# Fitting a minibinder to a helical face of PilT

How do you cover a greasy patch of protein without paying for the charges around it? On the twitching motility protein PilT from Eubacteriales, our site mixes hydrophobic side chains and glycines with acidic residues and a lysine. A binder has to follow that uneven surface and make up for the water it displaces.

The target sequence, possibly a single domain: MIKIHIGLKGSGKTKKLIEAVNNAVNVENGNVVCITDGNRLIHDIDRKVRMINTEDFNIKNFDMFEGLICGLIAQDYDITHIFIDSVFKSVPNGDMNSIEEFISDLEKLAGAFNVSFTMMVSAEADSAGANVKKYIV

The starting 80-residue minibinder: MTEKEALQALKAFAKALEPLEKKGVKLEFGENKKGIDYLKLTVKKGKKEKTIKVTTDEVMKDKLKMDIEMHEVIVSVLKN

This is the structural model for those sequences.
Amino acid sequence: MIKIHIGLKGSGKTKKLIEAVNNAVNVENGNVVCITDGNRLIHDIDRKVRMINTEDFNIKNFDMFEGLICGLIAQDYDITHIFIDSVFKSVPNGDMNSIEEFISDLEKLAGAFNVSFTMMVSAEADSAGANVKKYIV
Amino acid sequence: MTEKEALQALKAFAKALEPLEKKGVKLEFGENKKGIDYLKLTVKKGKKEKTIKVTTDEVMKDKLKMDIEMHEVIVSVLKN
């Protein structure tokens, strides 16, 4: 399952992320991963959550990001949920058009490995194409 | 994608697997006779052993398929 929270700065996405991640780790029967750029969330996120900083992997594009995600799933088959924050900070050349293929690939991974994805996207909701819009909550 | 981007994607995948290098996973980067970069993944547990070699050409052609195939090699050996 894929869920996308879309909104500009100050829309409350960070609080929604923290709340969702901390809830998932307490209710889900598996490991929860949160992927972000930097370490600014570490004080607010439950210590049981596995925090992944894209800077440690030199992530610069969606293909590398997908490789990281697939590697994480491969080394920990107990992962039930991956939260992705700051996607355009990790992929600075990305936009609402190029993210569509990434989201399509995540849908296939979700089905293949029974992993849920929740993504925080800093953009206007009107900029989302159909392939993104169907996942916006 | 370019060959450089394909190699970078393989490197990101491999780096995520570093915790498994002590648990029977071996990761080797190399170049074949045609000069094409590859990642060789060997996974061993007890009597089970599997190897897969993924070239940048294969990643450029179908990256998601290669990611899934590498995952299947790992899980088929380590999970069972």

The binder meets PilT mainly through helices 1 and 3. Nothing here was tested at the bench, so all structures and effects on binding are a model's predictions. Each mutant is built from the best design so far and compared with it. Substitutions always refer to the binder.

## 1. Ala9→Leu, Leu17→His, Lys63→His

This mutant scores far below the starting design and has no reliable placement. Originally, binder Ala9 touches target Asp63, Leu17 covers target Gly71, Ala74 and Gln75, and Lys63 forms a salt bridge with target Glu66. Crowding, added polarity or lost charge could each be responsible.

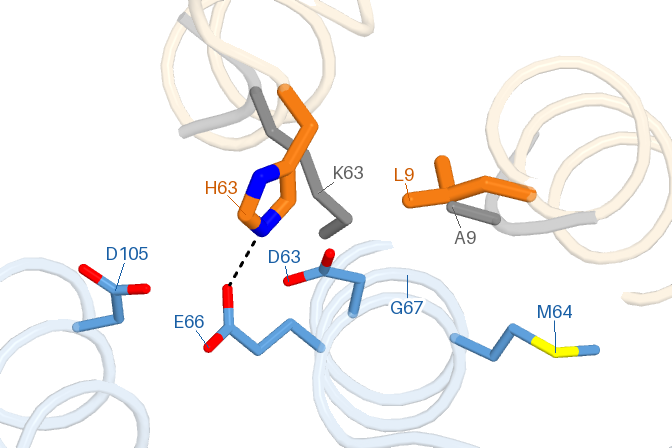
Lys63→His and Ala9→Leu near target Asp63 and Glu66, with old side chains gray, new ones orange and target residues blue. These views use one predicted model apiece and draw its polar contacts as dashes; a bond that most other predictions lack is treated as absent in the text.

## 2. Ala9→Glu

Glutamate is predicted to impair binding severely. The model cannot place the mutant with confidence, but alanine's contact with target Asp63 suggests a cause: a larger, negative side chain now faces another acid.

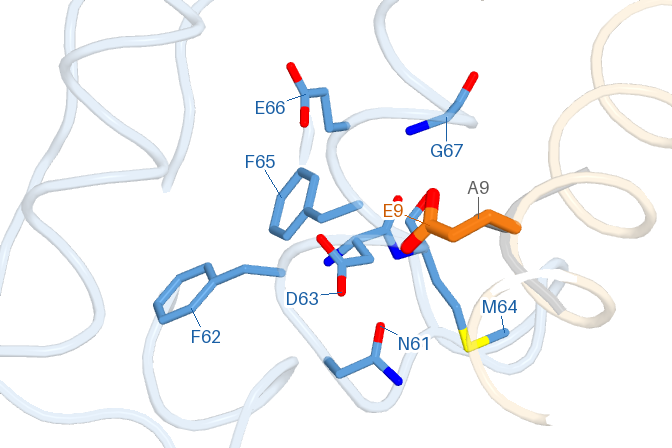
Ala9→Glu overlaid on the earlier pose, near target Asp63 and Met64.

## 3. Met1→Tyr, Ala12→Gln, Lys79→Phe

Together these score far below the start, with no dependable pose. The original residues touch target Asp63, Met64 and Tyr77, respectively. Polar glutamine may suit the greasy methionine poorly, though the new aromatic rings are suspects too.

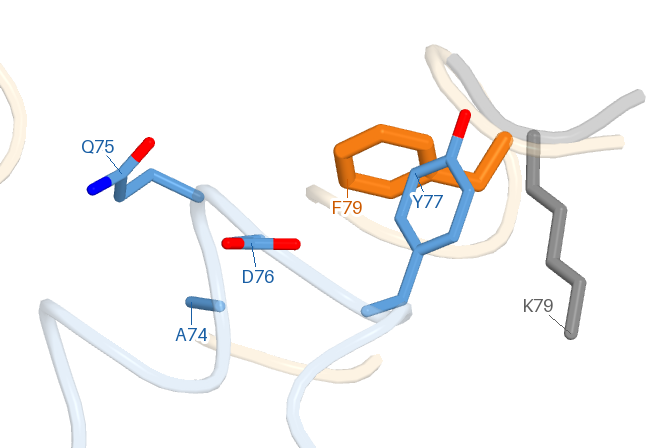
Lys79→Phe overlaid on the earlier pose, beside target Tyr77.

## 4. Phe13→Leu

Leucine scores about level with the starting design, which stays in place. It keeps the ring's contacts with target Gly67 and Cys70 but loses Gly71. Binder Ala16 gains target Leu68, while binder Leu17 lets go of target Ala74 and Gln75. An aromatic ring seems dispensable here.

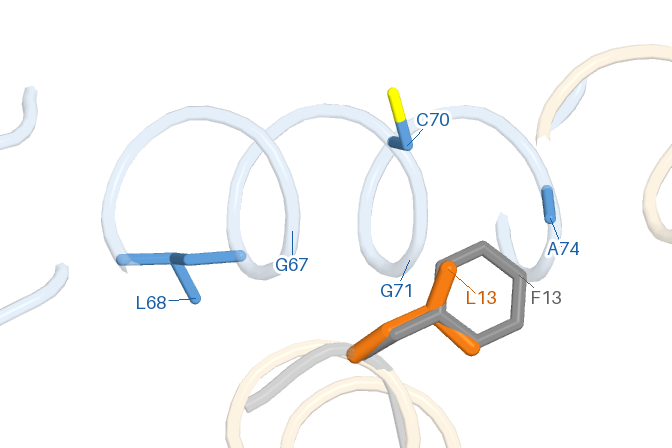
Phe13→Leu facing target Gly67, Cys70 and Gly71.

## 5. Ala16→Val

This substitution is predicted to impair binding, and the pose becomes uncertain. Binder Ala16 lies against target Gly71 and Leu72. Glycine lets a neighboring helix come very close, probably too close to accommodate a branched valine.

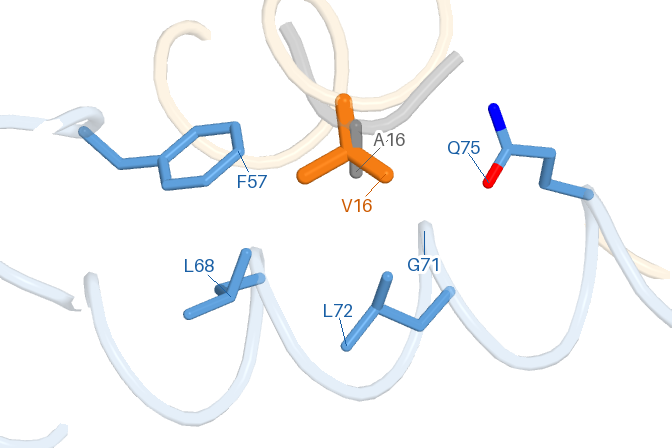
Ala16→Val near target Gly71 and Leu72.

## 6. Lys15→Thr, Ile68→Leu, Lys79→Arg

The combination scores below the start. Thr15 still touches target Phe57 but lacks lysine's hydrogen bond to the backbone of target Asp56. Binder Leu68 and Arg79 retain the contacts with target Phe113 and Tyr77, respectively. The missing hydrogen bond is a plausible cause, although it is not tested alone.

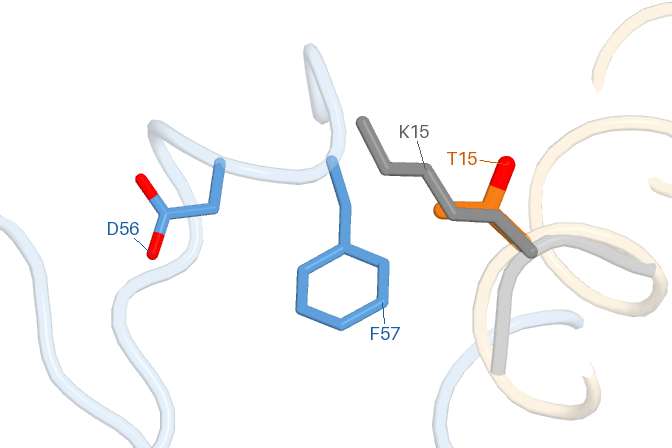
Lys15→Thr beside target Asp56 and Phe57.

## 7. Gln8→Arg, Phe13→Tyr, Lys63→Met

These substitutions are predicted to impair binding sharply, leaving no trustworthy pose. Binder Gln8 previously touched target Met64, and Phe13 lay over target Gly67, Cys70 and Gly71. Methionine cannot replace lysine's salt bridge to target Glu66, but that may be only part of the cost.

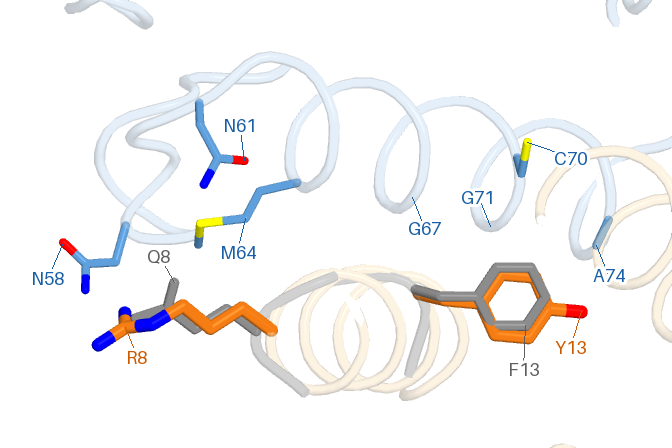
Phe13→Tyr and Gln8→Arg near target Met64, Cys70 and Gly71.

## 8. Ala12→Val

Valine is predicted to improve binding greatly, making this the best design so far. Alanine reached only target Met64, whereas valine also meets target Phe57, Ile59 and Leu68. Its extra methyl groups appear to fill a hydrophobic hollow, outweighing the lost contact between binder Ala16 and target Leu72.

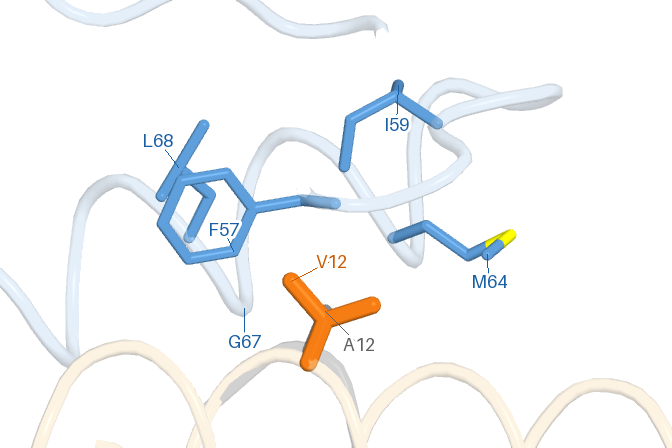
Ala12→Val among target Phe57, Ile59, Met64 and Leu68.

## 9. Lys63→Glu, Leu64→Phe, Ile74→Glu

This trio scores far below the Val12 design and cannot be placed reliably. Reversing the charge of binder Lys63 likely turns attraction to target Glu66 into repulsion. Phenylalanine also adds bulk where binder Leu64 met target Lys108 and Leu109, while binder Ile74 only grazed target Ala74. Their separate effects are unknown.

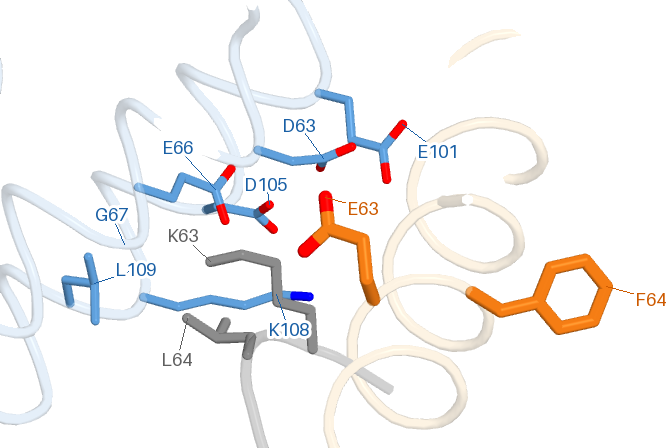
Leu64→Phe and Lys63→Glu overlaid on the earlier pose, near target Glu66, Lys108 and Leu109.

## 10. Phe13→Ile, Leu64→Lys, Asp67→Thr

The mutant scores below the best design so far. Ile13 holds target Gly67 but gives up Cys70 and Gly71. Binder Lys64 adds a contact with target Ala112, yet brings a positive charge beside target Lys108. Binder Thr67 removes an acid near target Glu66 and reaches target Ile73 and Phe113. Helix 1 loses other contacts too, so its looser fit may outweigh the gains on helix 3.

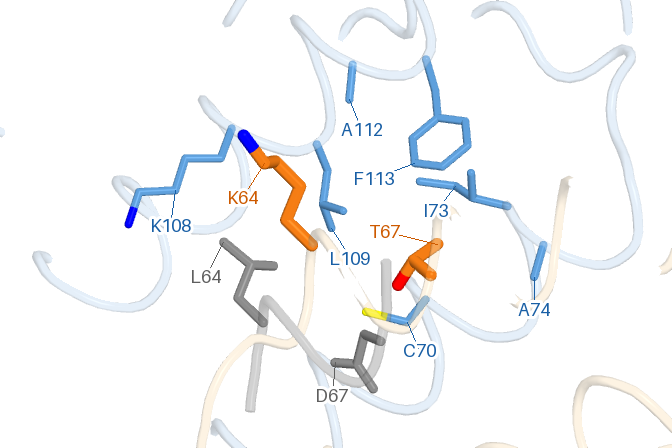
Asp67→Thr and Leu64→Lys near target Cys70, Lys108 and Phe113.

## 11. His71→Tyr

The predicted result is heavily impaired binding. Tyrosine touches the same target residues as histidine: Ile73, Ala74 and Phe113. Farther away, binder Val12 loses target Phe57 and binder Phe13 loses target Gly67. The larger ring may nudge the whole binder out of position.

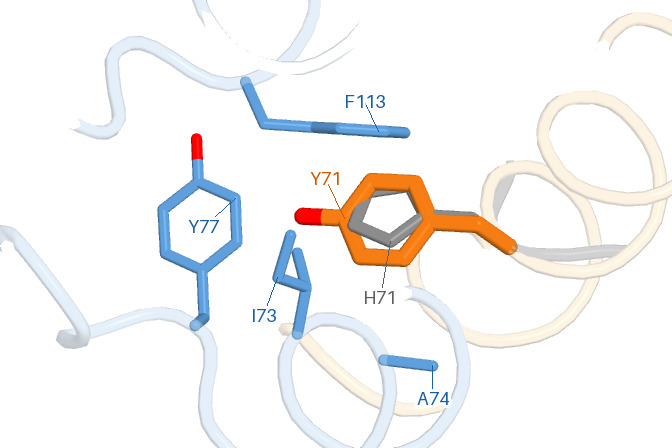
His71→Tyr against target Ile73, Ala74 and Phe113.

## 12. Glu5→Asp, Phe13→Tyr, Asp67→Ser

This set scores above the Val12 design and is carried forward as the best design so far. Tyr13 keeps phenylalanine's contacts and extends to target Ala74. Binder Ser67 still touches target Cys70 but no longer sets a negative charge near target Glu66. Binder Asp5, like the glutamate before it, remains close to target Asp63.

Elsewhere, binder Lys63 gains salt bridges to target Asp63 and Asp105, and binder Ile68 reaches target Ala112. Better charge matching and broader packing could both contribute, but no single substitution can take the credit. Tyrosine's presence here also suggests that it was not the sole problem in mutant 7.

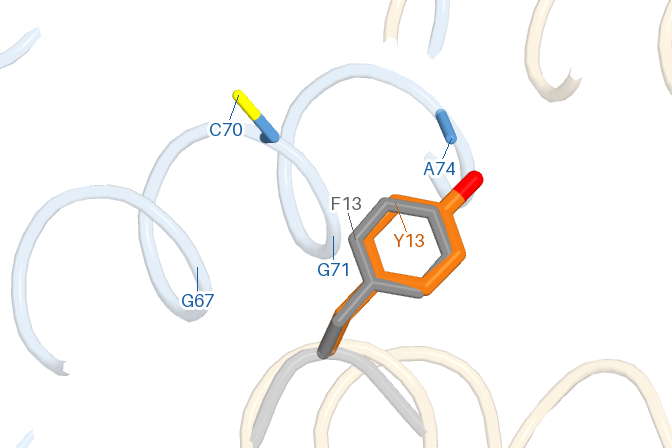
Phe13→Tyr over target Gly67, Cys70, Gly71 and Ala74.

## 13. Val12→Ala

Restoring alanine is predicted to impair binding. It touches target Met64, Gly67 and Leu68 but falls short of Phe57 and Ile59. A new salt bridge from binder Lys63 to target Glu101 apparently cannot compensate. Valine's advantage thus holds in a second background.

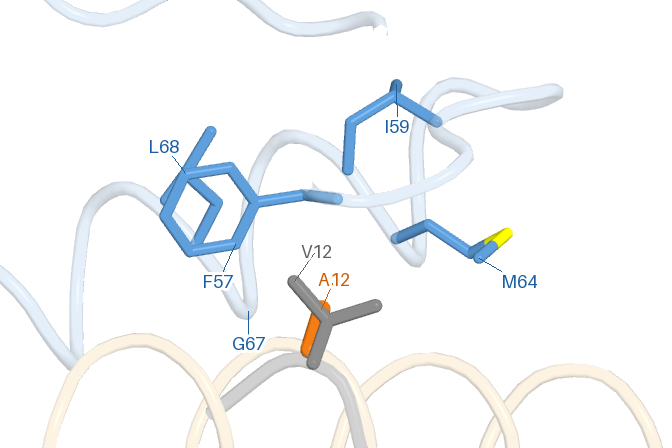
Val12→Ala near target Phe57, Ile59, Met64 and Leu68.

## 14. Val12→Trp

Tryptophan scores far below valine, and the model finds no convincing pose. The hollow lined by target Phe57, Ile59, Met64 and Leu68 is probably too small for a double ring.

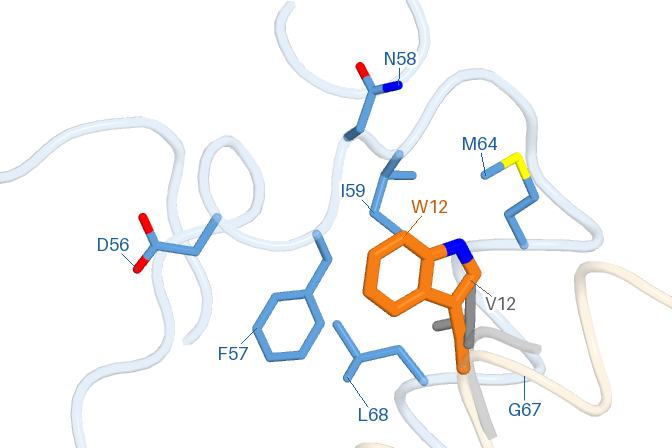
Val12→Trp beside target Phe57, Ile59, Met64 and Leu68.

## 15. Val12→Asp

Aspartate is predicted to impair binding drastically, again without a reliable placement. It is close to valine in size, so chemistry is the likelier obstacle. Its carboxylate would have to shed water among hydrophobic target side chains that offer nothing in return.

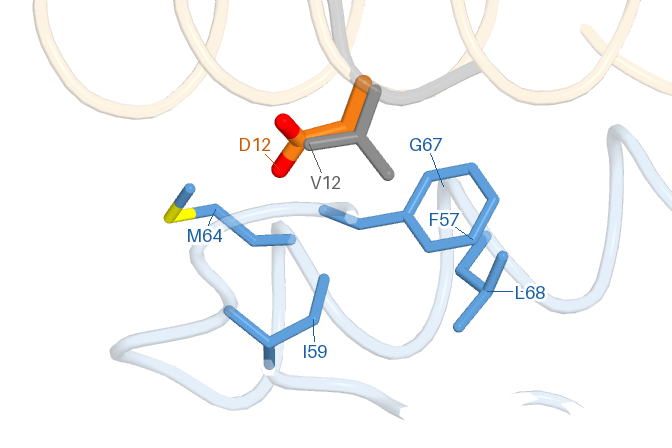
Val12→Asp overlaid on the earlier pose, among target Phe57, Ile59, Met64 and Leu68.

## 16. Tyr13→Leu, Leu17→Lys, Lys79→Phe

This mutant scores far below the best design so far and adopts a different pose. Binder residue 17 leaves target Ala74 and Gln75 to form salt bridges with target Glu66, Glu101 and Asp105. Leu13 merely brushes target Cys70, and Phe79 loses the hold on target Tyr77 without a steady replacement. The new salt bridges seem a poor trade for the original packing.

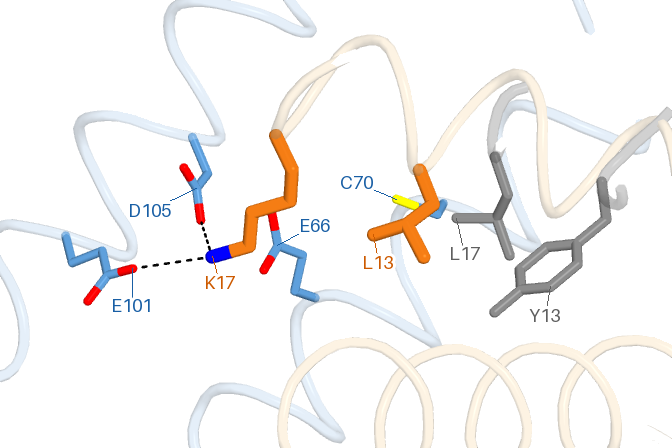
Leu17→Lys and Tyr13→Leu near target Glu66, Cys70, Glu101 and Asp105, with the old binder overlaid on the new pose.

## 17. Ile68→Met

Methionine leaves predicted binding essentially unchanged, so isoleucine stays. The contact with target Phe113 survives and that with Ala112 goes, while binder Leu17 gains target Gly71 and binder Leu64 gains target Asp105. This position seems to accept more than one hydrophobic shape.

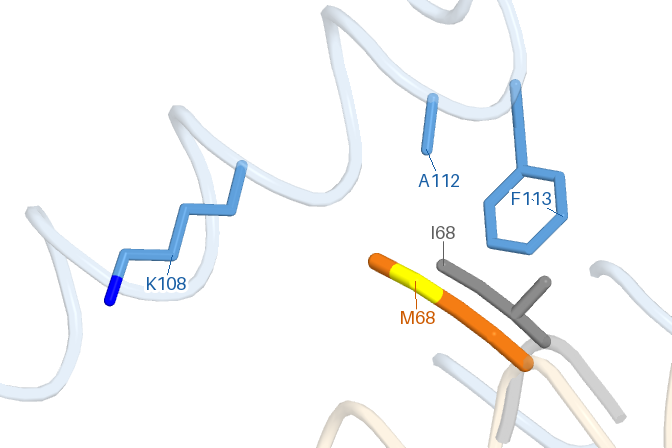
Ile68→Met near target Ala112 and Phe113.

## 18. Leu64→Ala

Alanine scores below leucine. Both touch target Lys108, and the shifts elsewhere, including binder Pro19 leaving target Gln75, do not clearly explain the drop. Alanine may simply bury less of the lysine's hydrocarbon stem.

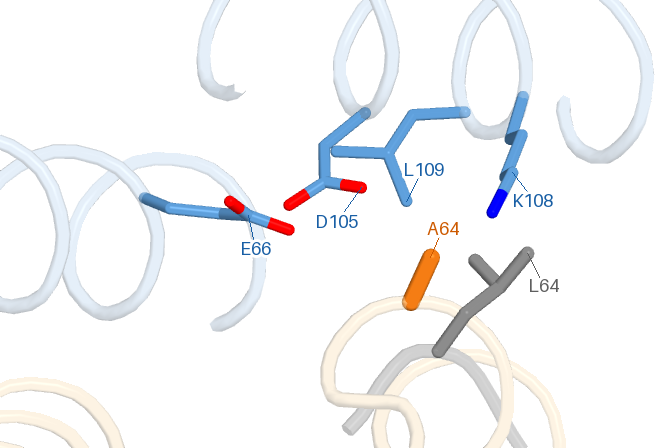
Leu64→Ala near target Lys108 and Leu109.

## What this target wants

The best design overall is mutant 12, which carries Glu5→Asp, Ala12→Val, Phe13→Tyr and Asp67→Ser. It scores far above the start, and its predicted interface is confident.

The final sequence: MTEKDALQALKVYAKALEPLEKKGVKLEFGENKKGIDYLKLTVKKGKKEKTIKVTTDEVMKDKLKMSIEMHEVIVSVLKN

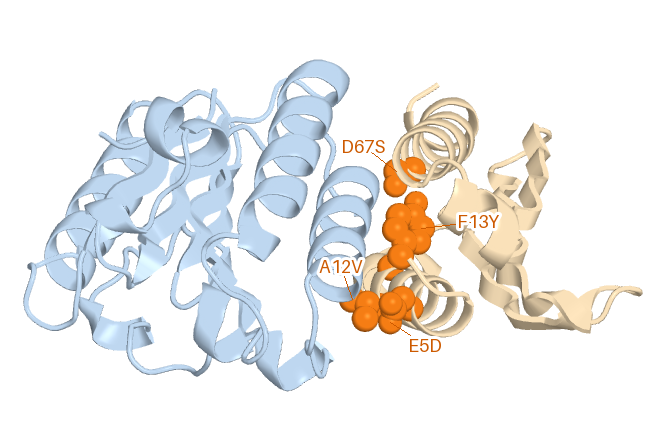
The final complex, with the target pale blue, the binder pale orange and side chains that differ from the start as orange spheres.

On binder helix 1, the predictions most clearly favor a compact, branched hydrophobic residue at position 12, where valine fits among target Phe57, Ile59, Met64 and Leu68. They also favor keeping alanine at positions 9 and 16. Tyr13 and Leu17 cover the target's stretch from Gly67 to Gln75, and Lys15 supplies a hydrogen bond to its backbone, though the case for these rests on combined substitutions.

On helix 3, the predictions favor leucine over alanine at position 64, isoleucine or methionine at 68 against target Phe113, and histidine over tyrosine at 71. More tentatively, they favor a positive Lys63 facing the target's acids, with a small neutral residue at 67.

The changes to avoid, by these predictions, are an acid at binder position 9 or 12, a bulky ring at 12, and extra size at 16 or 71, where the fit already appears snug.